Engineer: The target is a plasmid stabilization protein from Hyphomicrobiales: MVHRIAFHARAEAEIDELYELLRDKAGPAIAGTYVGGIYDLIDGLRMFPERGSLRQGKVPDLRIIGYRRRVSIAFVVQKDVVHILGVFYGGRDAQSLLEDRV

The starting nanobody, numbered sequentially along its chain, is: EVQLVESGGGVVQPGRSLRLSCAASGFSISDASMHWVRQAPGKGLEWIGNIKKSGHTRYNPSLKSLVTISRDDSTNTLYLQMNSLRAEDTAIYYCAKSDSAGFSDDDVDDLDYWGKGTLVTVSS

Modelled complex:
């Protein structure tokens, strides 16, 4: 079954903020490649939405998947939609932020 | 006020290419996720793809090899390049954007601002 991808507005902003951070540090080519990899990983969830680790907490059925050991992507799967709730760089503990995004 | 106006549609022969334009006003397209959607006669809405603030593009997997989305920030214009057109590509083509408050992307129900569309007819 092929799923649709939906980004919470704050998750999209977090990817944009990461792009800007990396662009300022390493230039647009490196930043674009890095962020492109994040989007490619997320697009893979269309076919394999059960990836990642289930996490216990106040967000039911929360899943976390990592990208290059620096980024955590938080999502839930409901029906045929994968909802991207957050994208966190640098090992930030941001699960408390996700309660307001469901 | 947000406005989106598509152009560049028309009758085109199979195997040819066509570039559609979407002129945006009331916001900067470089600050938004911009989408293309189409509707073939008698069919539902089909998401084609989008372009993000970073310039990264995402596509419907069934269309990925046939389409390219781009933008020109200086003219505030979104583009859809379509190649190797087939009769099944006959459709009304829309550009669209969501409000920034909720979810968006592959789910066309979350797109809040739509152009009026431009008709592409692929016919020999």
């Amino acid at each position: 079954m092929v799923h649709r991808i939906a980004f919470h507005a704050r998750a999209e902003a977090e990817i944009d903020e990461l792009y800007e951070l990396l662009r300022d540090k390493a230039g647009p080519a490196i930043a674009g490649t890095y962020v492109g990899g994040i989007y490619d990983l997320i697009d893979g969830l269309r076919m394999f939405p059960e990836r990642g680790s289930l996490r216990q907490g106040k967000v039911p059925d929360l899943r976390i998947i990592g990208y290059r050991r620096r980024v955590s992507i938080a999502f839930v799967v409901q029906k045929d939609v994968v909802h991207i709730l957050g994208v966190f760089y640098g090992g930030r503990d941001a699960q408390s932020l996700l309660e307001d995004r469901v | 006020e947000v406005q989106l106006v598509e152009s560049g549609g028309g009758v085109v022969q199979p195997g040819r290419s066509l570039r559609l334009s979407c002129a945006a006003s009331g916001f900067s397209i470089s600050d938004a996720s911009m989408h293309w959607v189409r509707q073939a006669p008698g069919k539902g809405l089909e998401w084609i793809g989008n372009i993000k603030k970073s310039g990264h593009t995402r596509y419907n997997p069934s269309l990925k090899s046939l389409v390219t989305i781009s933008r020109d920030d200086s003219t505030n214009t979104l583009y859809l390049q379509m190649n190797s057109l087939r009769a099944e590509d006959t459709a009304i083509y829309y550009c669209a954007k969501s409000d920034s408050a909720g979810f968006s992307d592959d789910d066309v129900d979350d797109l809040d601002y739509w152009g009026k569309g431009t008709l592409v007819t692929v016919s020999s």

Analyst: Every structure and binding outcome here is predicted, and none is measured.

Engineer: Would Lys52His, Arg58Glu and Phe103Thr together make this nanobody bind worse or better?

Analyst: Far worse, by prediction. Originally, binder Lys52 and Arg58 form salt bridges with target Glu12 and Asp43 respectively, and binder Phe103 lies against the target's strands. The variant cannot be placed reliably, and no single swap can be blamed.

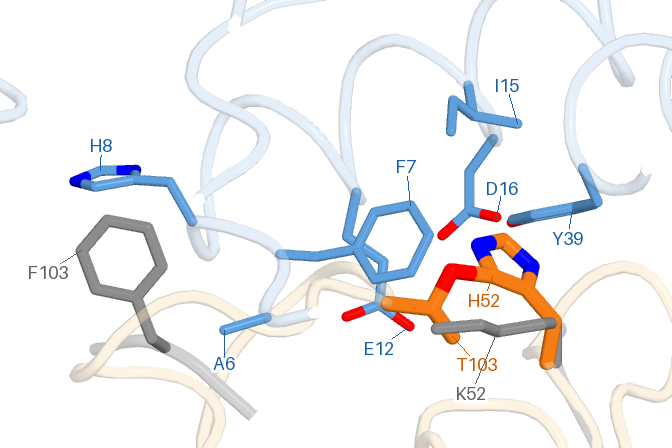
Phe103Thr and Lys52His overlaid on the earlier pose, with old side chains gray, new ones orange, and target residues including Phe7, Glu12 and Tyr39 blue. Dashes in these pictures mark polar contacts in a single prediction; the description keeps to bonds found in a majority of the models.

Engineer: Does Asp106Phe, in CDR3, gain or lose affinity?

Analyst: Neither; predicted affinity is about the same, and Asp106 stays. The ring still touches target Arg4, but gives up aspartate's hydrogen bonds to target Ile5 and salt bridge to Arg46. New contacts elsewhere may compensate.

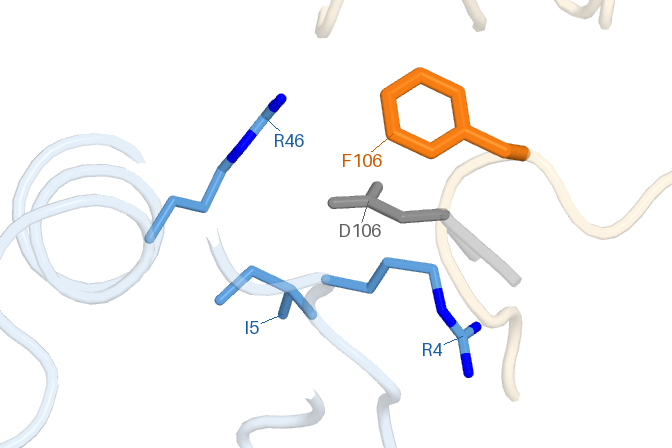
Asp106Phe beside target Arg4, Ile5 and Arg46.

Engineer: Is binding diminished by Ser33Tyr in CDR1?

Analyst: No, predicted binding is enhanced, and this becomes the working design. Serine only grazes target Glu12, whereas tyrosine rests against it and hydrogen-bonds to target Asp16. Its longer reach toward this acidic helix may help.

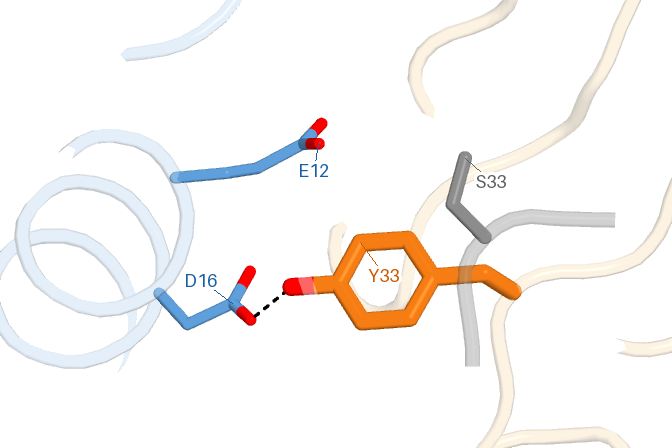
Ser33Tyr beside target Glu12 and Asp16.

Engineer: How do Ser54Lys, Ala101Ser and Gly102Met together affect the bound state?

Analyst: The modelled complex is greatly destabilised, with no dependable pose. Beforehand, binder Ser54 touches target Tyr19, binder Ala101 meets target Ala9 and Glu12, and the binder's Gly102 backbone bonds to that glutamate. Larger side chains may crowd these close approaches.

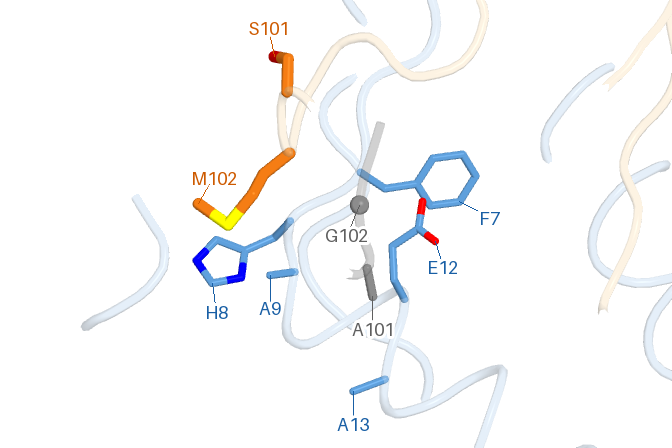
Gly102Met and Ala101Ser near target His8, Ala9 and Glu12.

Engineer: Would Ala32Ser make binding worse or better?

Analyst: Neither, as predicted, so the working design is unchanged. This CDR1 position makes no lasting target contact with either side chain.

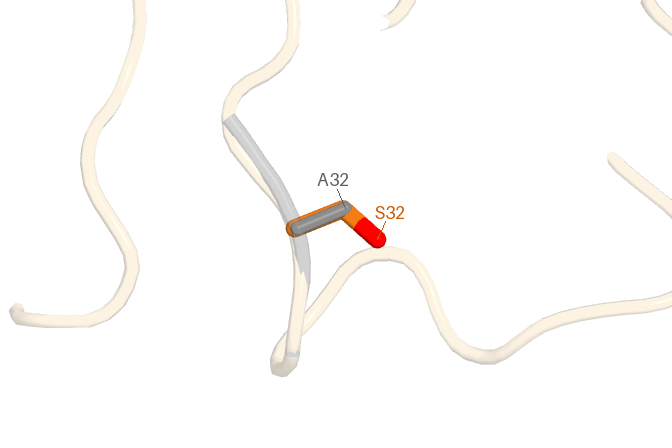
Ala32Ser, with no target residue close enough to draw.

Engineer: Does Asp110Gly gain or lose affinity?

Analyst: It gains predicted affinity and is carried forward. Neither residue steadily touches the target, so contacts don't explain this. Removing a charge or freeing the CDR3 backbone might help indirectly.

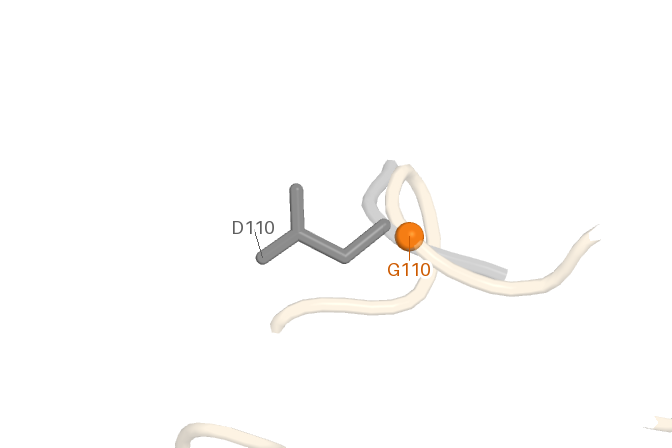
Asp110Gly, with no target residue within drawing range.

Engineer: Is binding diminished in the Asp105Asn variant?

Analyst: Yes, predicted binding falls sharply, leaving no trustworthy pose. In the working design, binder Asp105 holds the place Asp106 has at the start, hydrogen-bonding to the target's Ile5 backbone and pairing with its Arg46. Asparagine is similar in size but neutral, which suggests the charge matters.

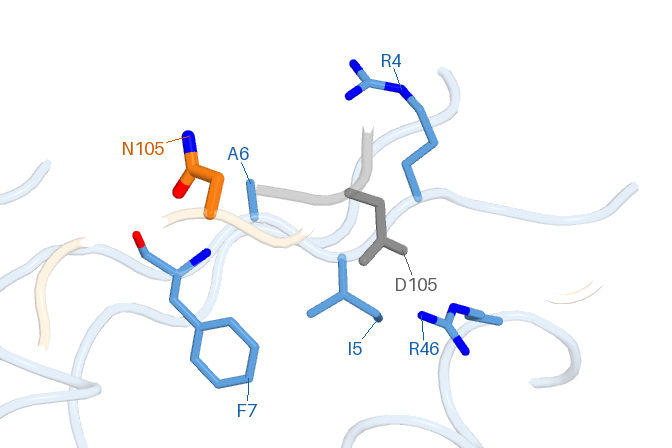
Asp105Asn overlaid on the earlier pose, near target Arg4, Ile5 and Arg46.

Engineer: How would you characterise the impact of Ser104Leu on the bound state?

Analyst: It is strongly destabilising in the prediction. The binder's small serine sits against target Ala6, on a strand. Branched leucine may not fit there, though its placement is too uncertain to tell.

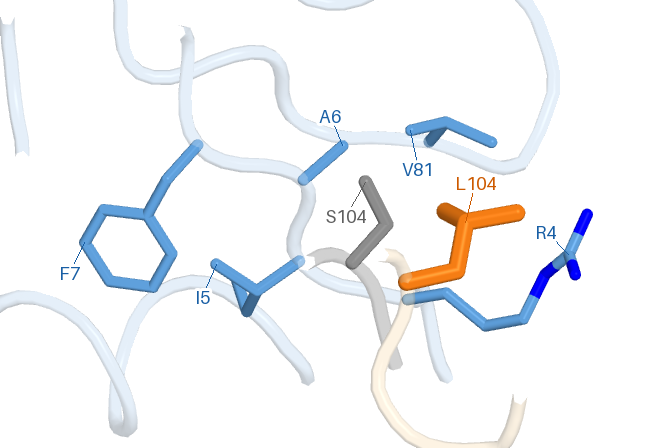
Ser104Leu near target Ile5, Ala6 and Phe7.

Engineer: Would Ser28Thr, Ala32Ser and Tyr33Ser together make binding worse or better?

Analyst: Far better, by prediction, and all three enter the working design. Binder positions 28 and 32 make no steady target contact. Restored Ser33 hydrogen-bonds to target Glu12, giving up tyrosine's bond to target Asp16, while binder Lys53 gains contact with that aspartate and a salt bridge to target Glu20. The loops may settle differently, but no swap earns individual credit: earlier steps favor tyrosine at 33 and show little effect from Ala32Ser alone.

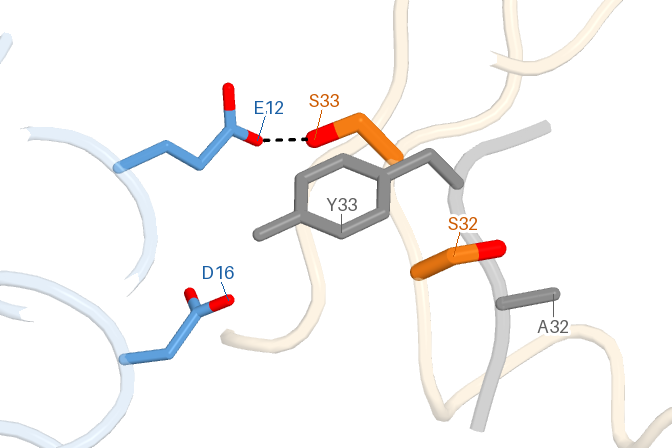
Tyr33Ser and Ala32Ser with target Glu12 and Asp16.

Engineer: Does combining Ser54Asn, Gly102Leu and Phe103His gain or lose affinity?

Analyst: It loses much of its predicted affinity, and no reliable pose emerges. In the working design, binder Ser54 meets target Tyr19, binder Gly102 bonds backbone to backbone with target Ala9, and binder Phe103 covers a partly hydrophobic patch. Bulk at 102 or polarity at 103 could hurt, but the three effects aren't separated.

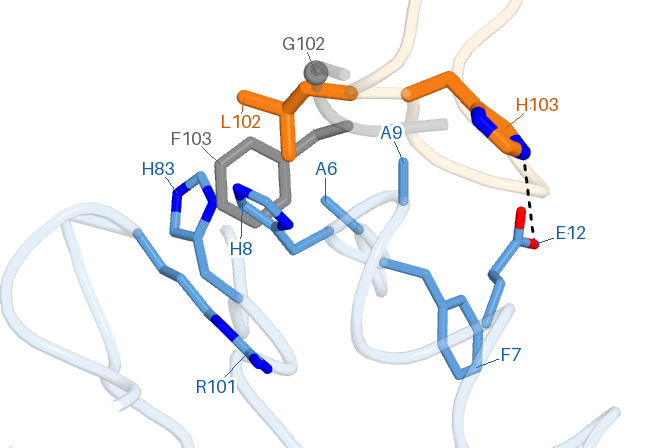
Phe103His and Gly102Leu near target Phe7, His8, Ala9 and His83.

Engineer: Is binding diminished by Lys52His alone?

Analyst: Yes, predicted binding is diminished. This CDR2 histidine keeps contact with target Tyr39 and adds target Tyr19 and a hydrogen bond to Asp16, but lysine's salt bridge to target Glu12 disappears. A shorter, mostly neutral side chain seems a poor substitute for that charge pair.

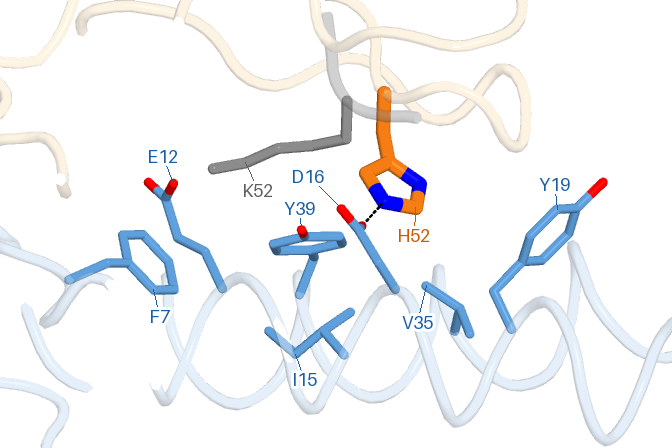
Lys52His among target Glu12, Asp16, Tyr19 and Tyr39.

Engineer: What does His56Phe do to the bound state?

Analyst: It greatly destabilises the modelled complex. The CDR2 histidine lies against target Gly36 and Tyr39. Phenylalanine also reaches target Tyr19, Gly32 and Val35, but binder Ser33 loses its bond to target Glu12, and binder Lys53 its packing against target Asp16 and Glu20. The extra hydrophobic contact may pull the binder out of a better arrangement.

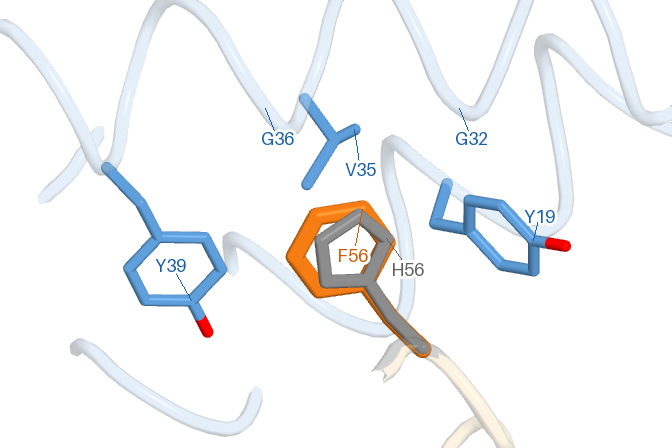
His56Phe near target Tyr19, Val35, Gly36 and Tyr39, with the old binder overlaid on the new pose.

Engineer: Would Asp106Trp make binding worse or better?

Analyst: Far worse, the prediction says. Tryptophan touches target Arg4 but loses aspartate's bonds to target Ile5 and Arg46. Phenylalanine loses those too without penalty in the starting design, so that alone is no explanation. Tryptophan's greater bulk or the changed working design may matter.

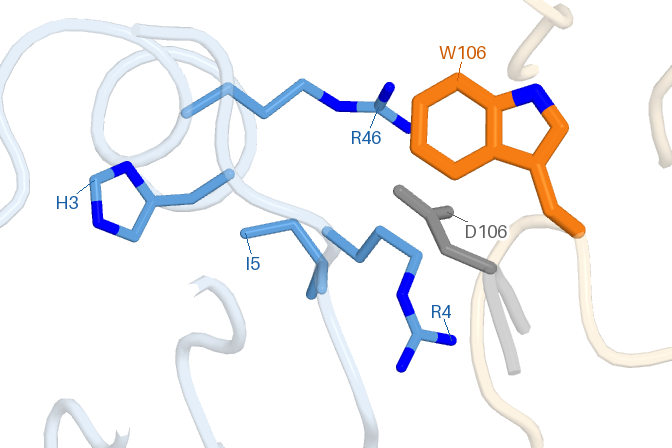
Asp106Trp beside target His3, Arg4, Ile5 and Arg46.

Engineer: Does Arg58Asn gain or lose affinity?

Analyst: It loses predicted affinity heavily and has no settled pose. The CDR2 arginine lies against target Ile5 and Phe7 and pairs with target Asp43, despite the target's positive Arg46 nearby. Asparagine probably lacks both the reach and the charge.

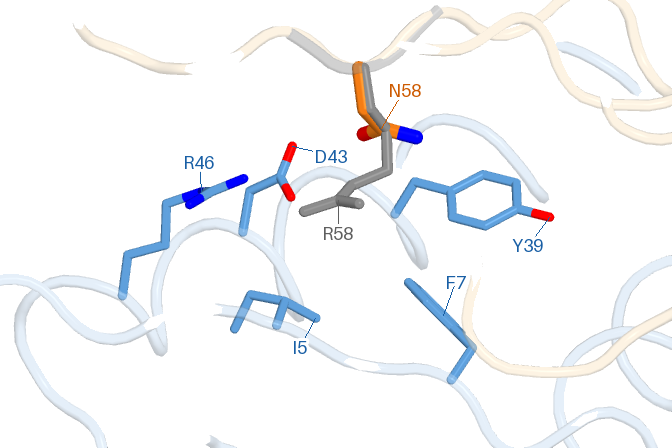
Arg58Asn overlaid on the earlier pose, near target Ile5, Phe7, Asp43 and Arg46.

Engineer: Is binding diminished with Ser33Arg, Lys52Glu and Asp106Gln together?

Analyst: Yes, computed binding is diminished, and the pose shifts. Binder Arg33 forms salt bridges with target Glu12 and Asp16, while binder Glu52 hydrogen-bonds to target Tyr39 but loses lysine's salt bridge. Binder Gln106 touches target Arg4 and Val81, without the bonds to target Ile5 and Arg46. The new charge pairs apparently don't cover the combined losses.

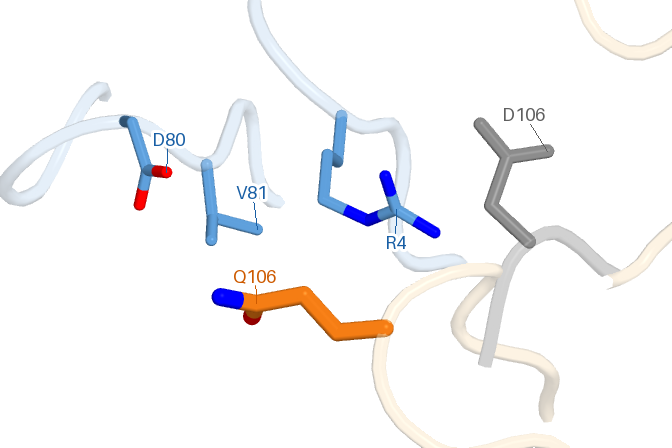
Asp106Gln near target Arg4, Asp80 and Val81, with the old binder overlaid on the new pose.

Engineer: How would you characterise the impact of Phe103Leu?

Analyst: The predicted bound state is greatly destabilised. Phenylalanine spans target Ala6, Phe7, His8, His83 and Leu85, whereas leucine merely brushes Phe7. Hydrophobicity alone seems insufficient without the broad, flat ring.

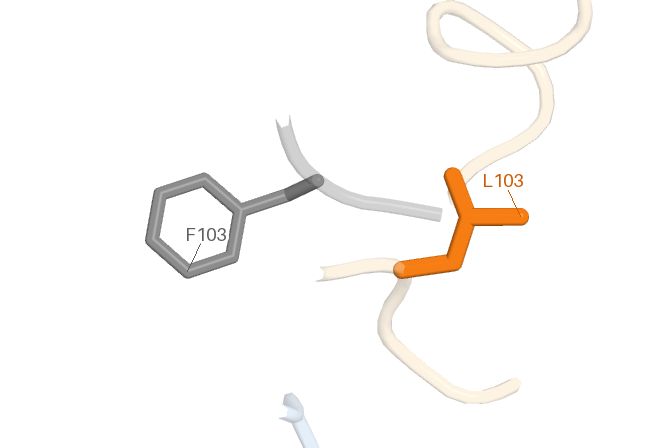
Phe103Leu, with the old binder overlaid on the new pose and no target residue drawn.

Engineer: Which design ranks best overall?

Analyst: The one from step nine, predicted to bind far better than the start and differing from it by Ser28Thr, Ala32Ser and Asp110Gly: EVQLVESGGGVVQPGRSLRLSCAASGFTISDSSMHWVRQAPGKGLEWIGNIKKSGHTRYNPSLKSLVTISRDDSTNTLYLQMNSLRAEDTAIYYCAKSDSAGFSDDDVDGLDYWGKGTLVTVSS

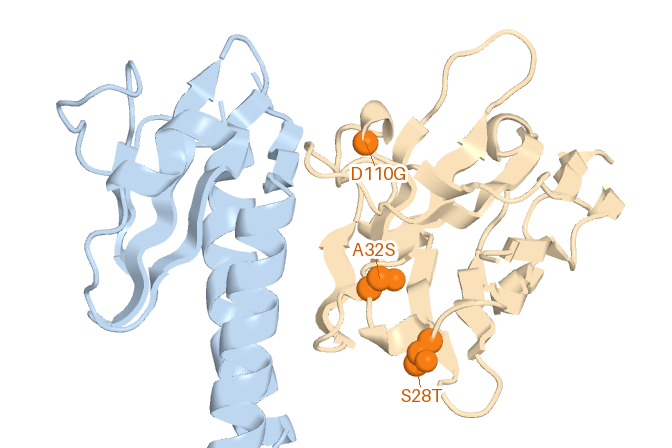
The whole final complex, with the target pale blue, the binder pale orange and the side chains that differ from the start as orange spheres.

Engineer: What does this target want from a binder?

Analyst: The predictions favor a CDR3 that bonds backbone to backbone with target Ile5, Phe7 and Ala9. That loop does best with phenylalanine at 103, small residues around it and aspartate at 105. Binder Asp106 pairs with target Arg46, though phenylalanine is tolerated there in the starting design.

Against the target's helices, they favor long, positive CDR2 side chains: binder Lys52, Lys53 and Arg58 facing target Glu12, Glu20 and Asp43 respectively, although no swap tests position 53. They also prefer histidine at binder position 56, glycine at 110, and Thr28, Ser32 and Ser33 as a set.

They argue against removing the binder's charge at 52, 58 or 105, or placing leucine at 103 or 104, phenylalanine at 56 or tryptophan at 106.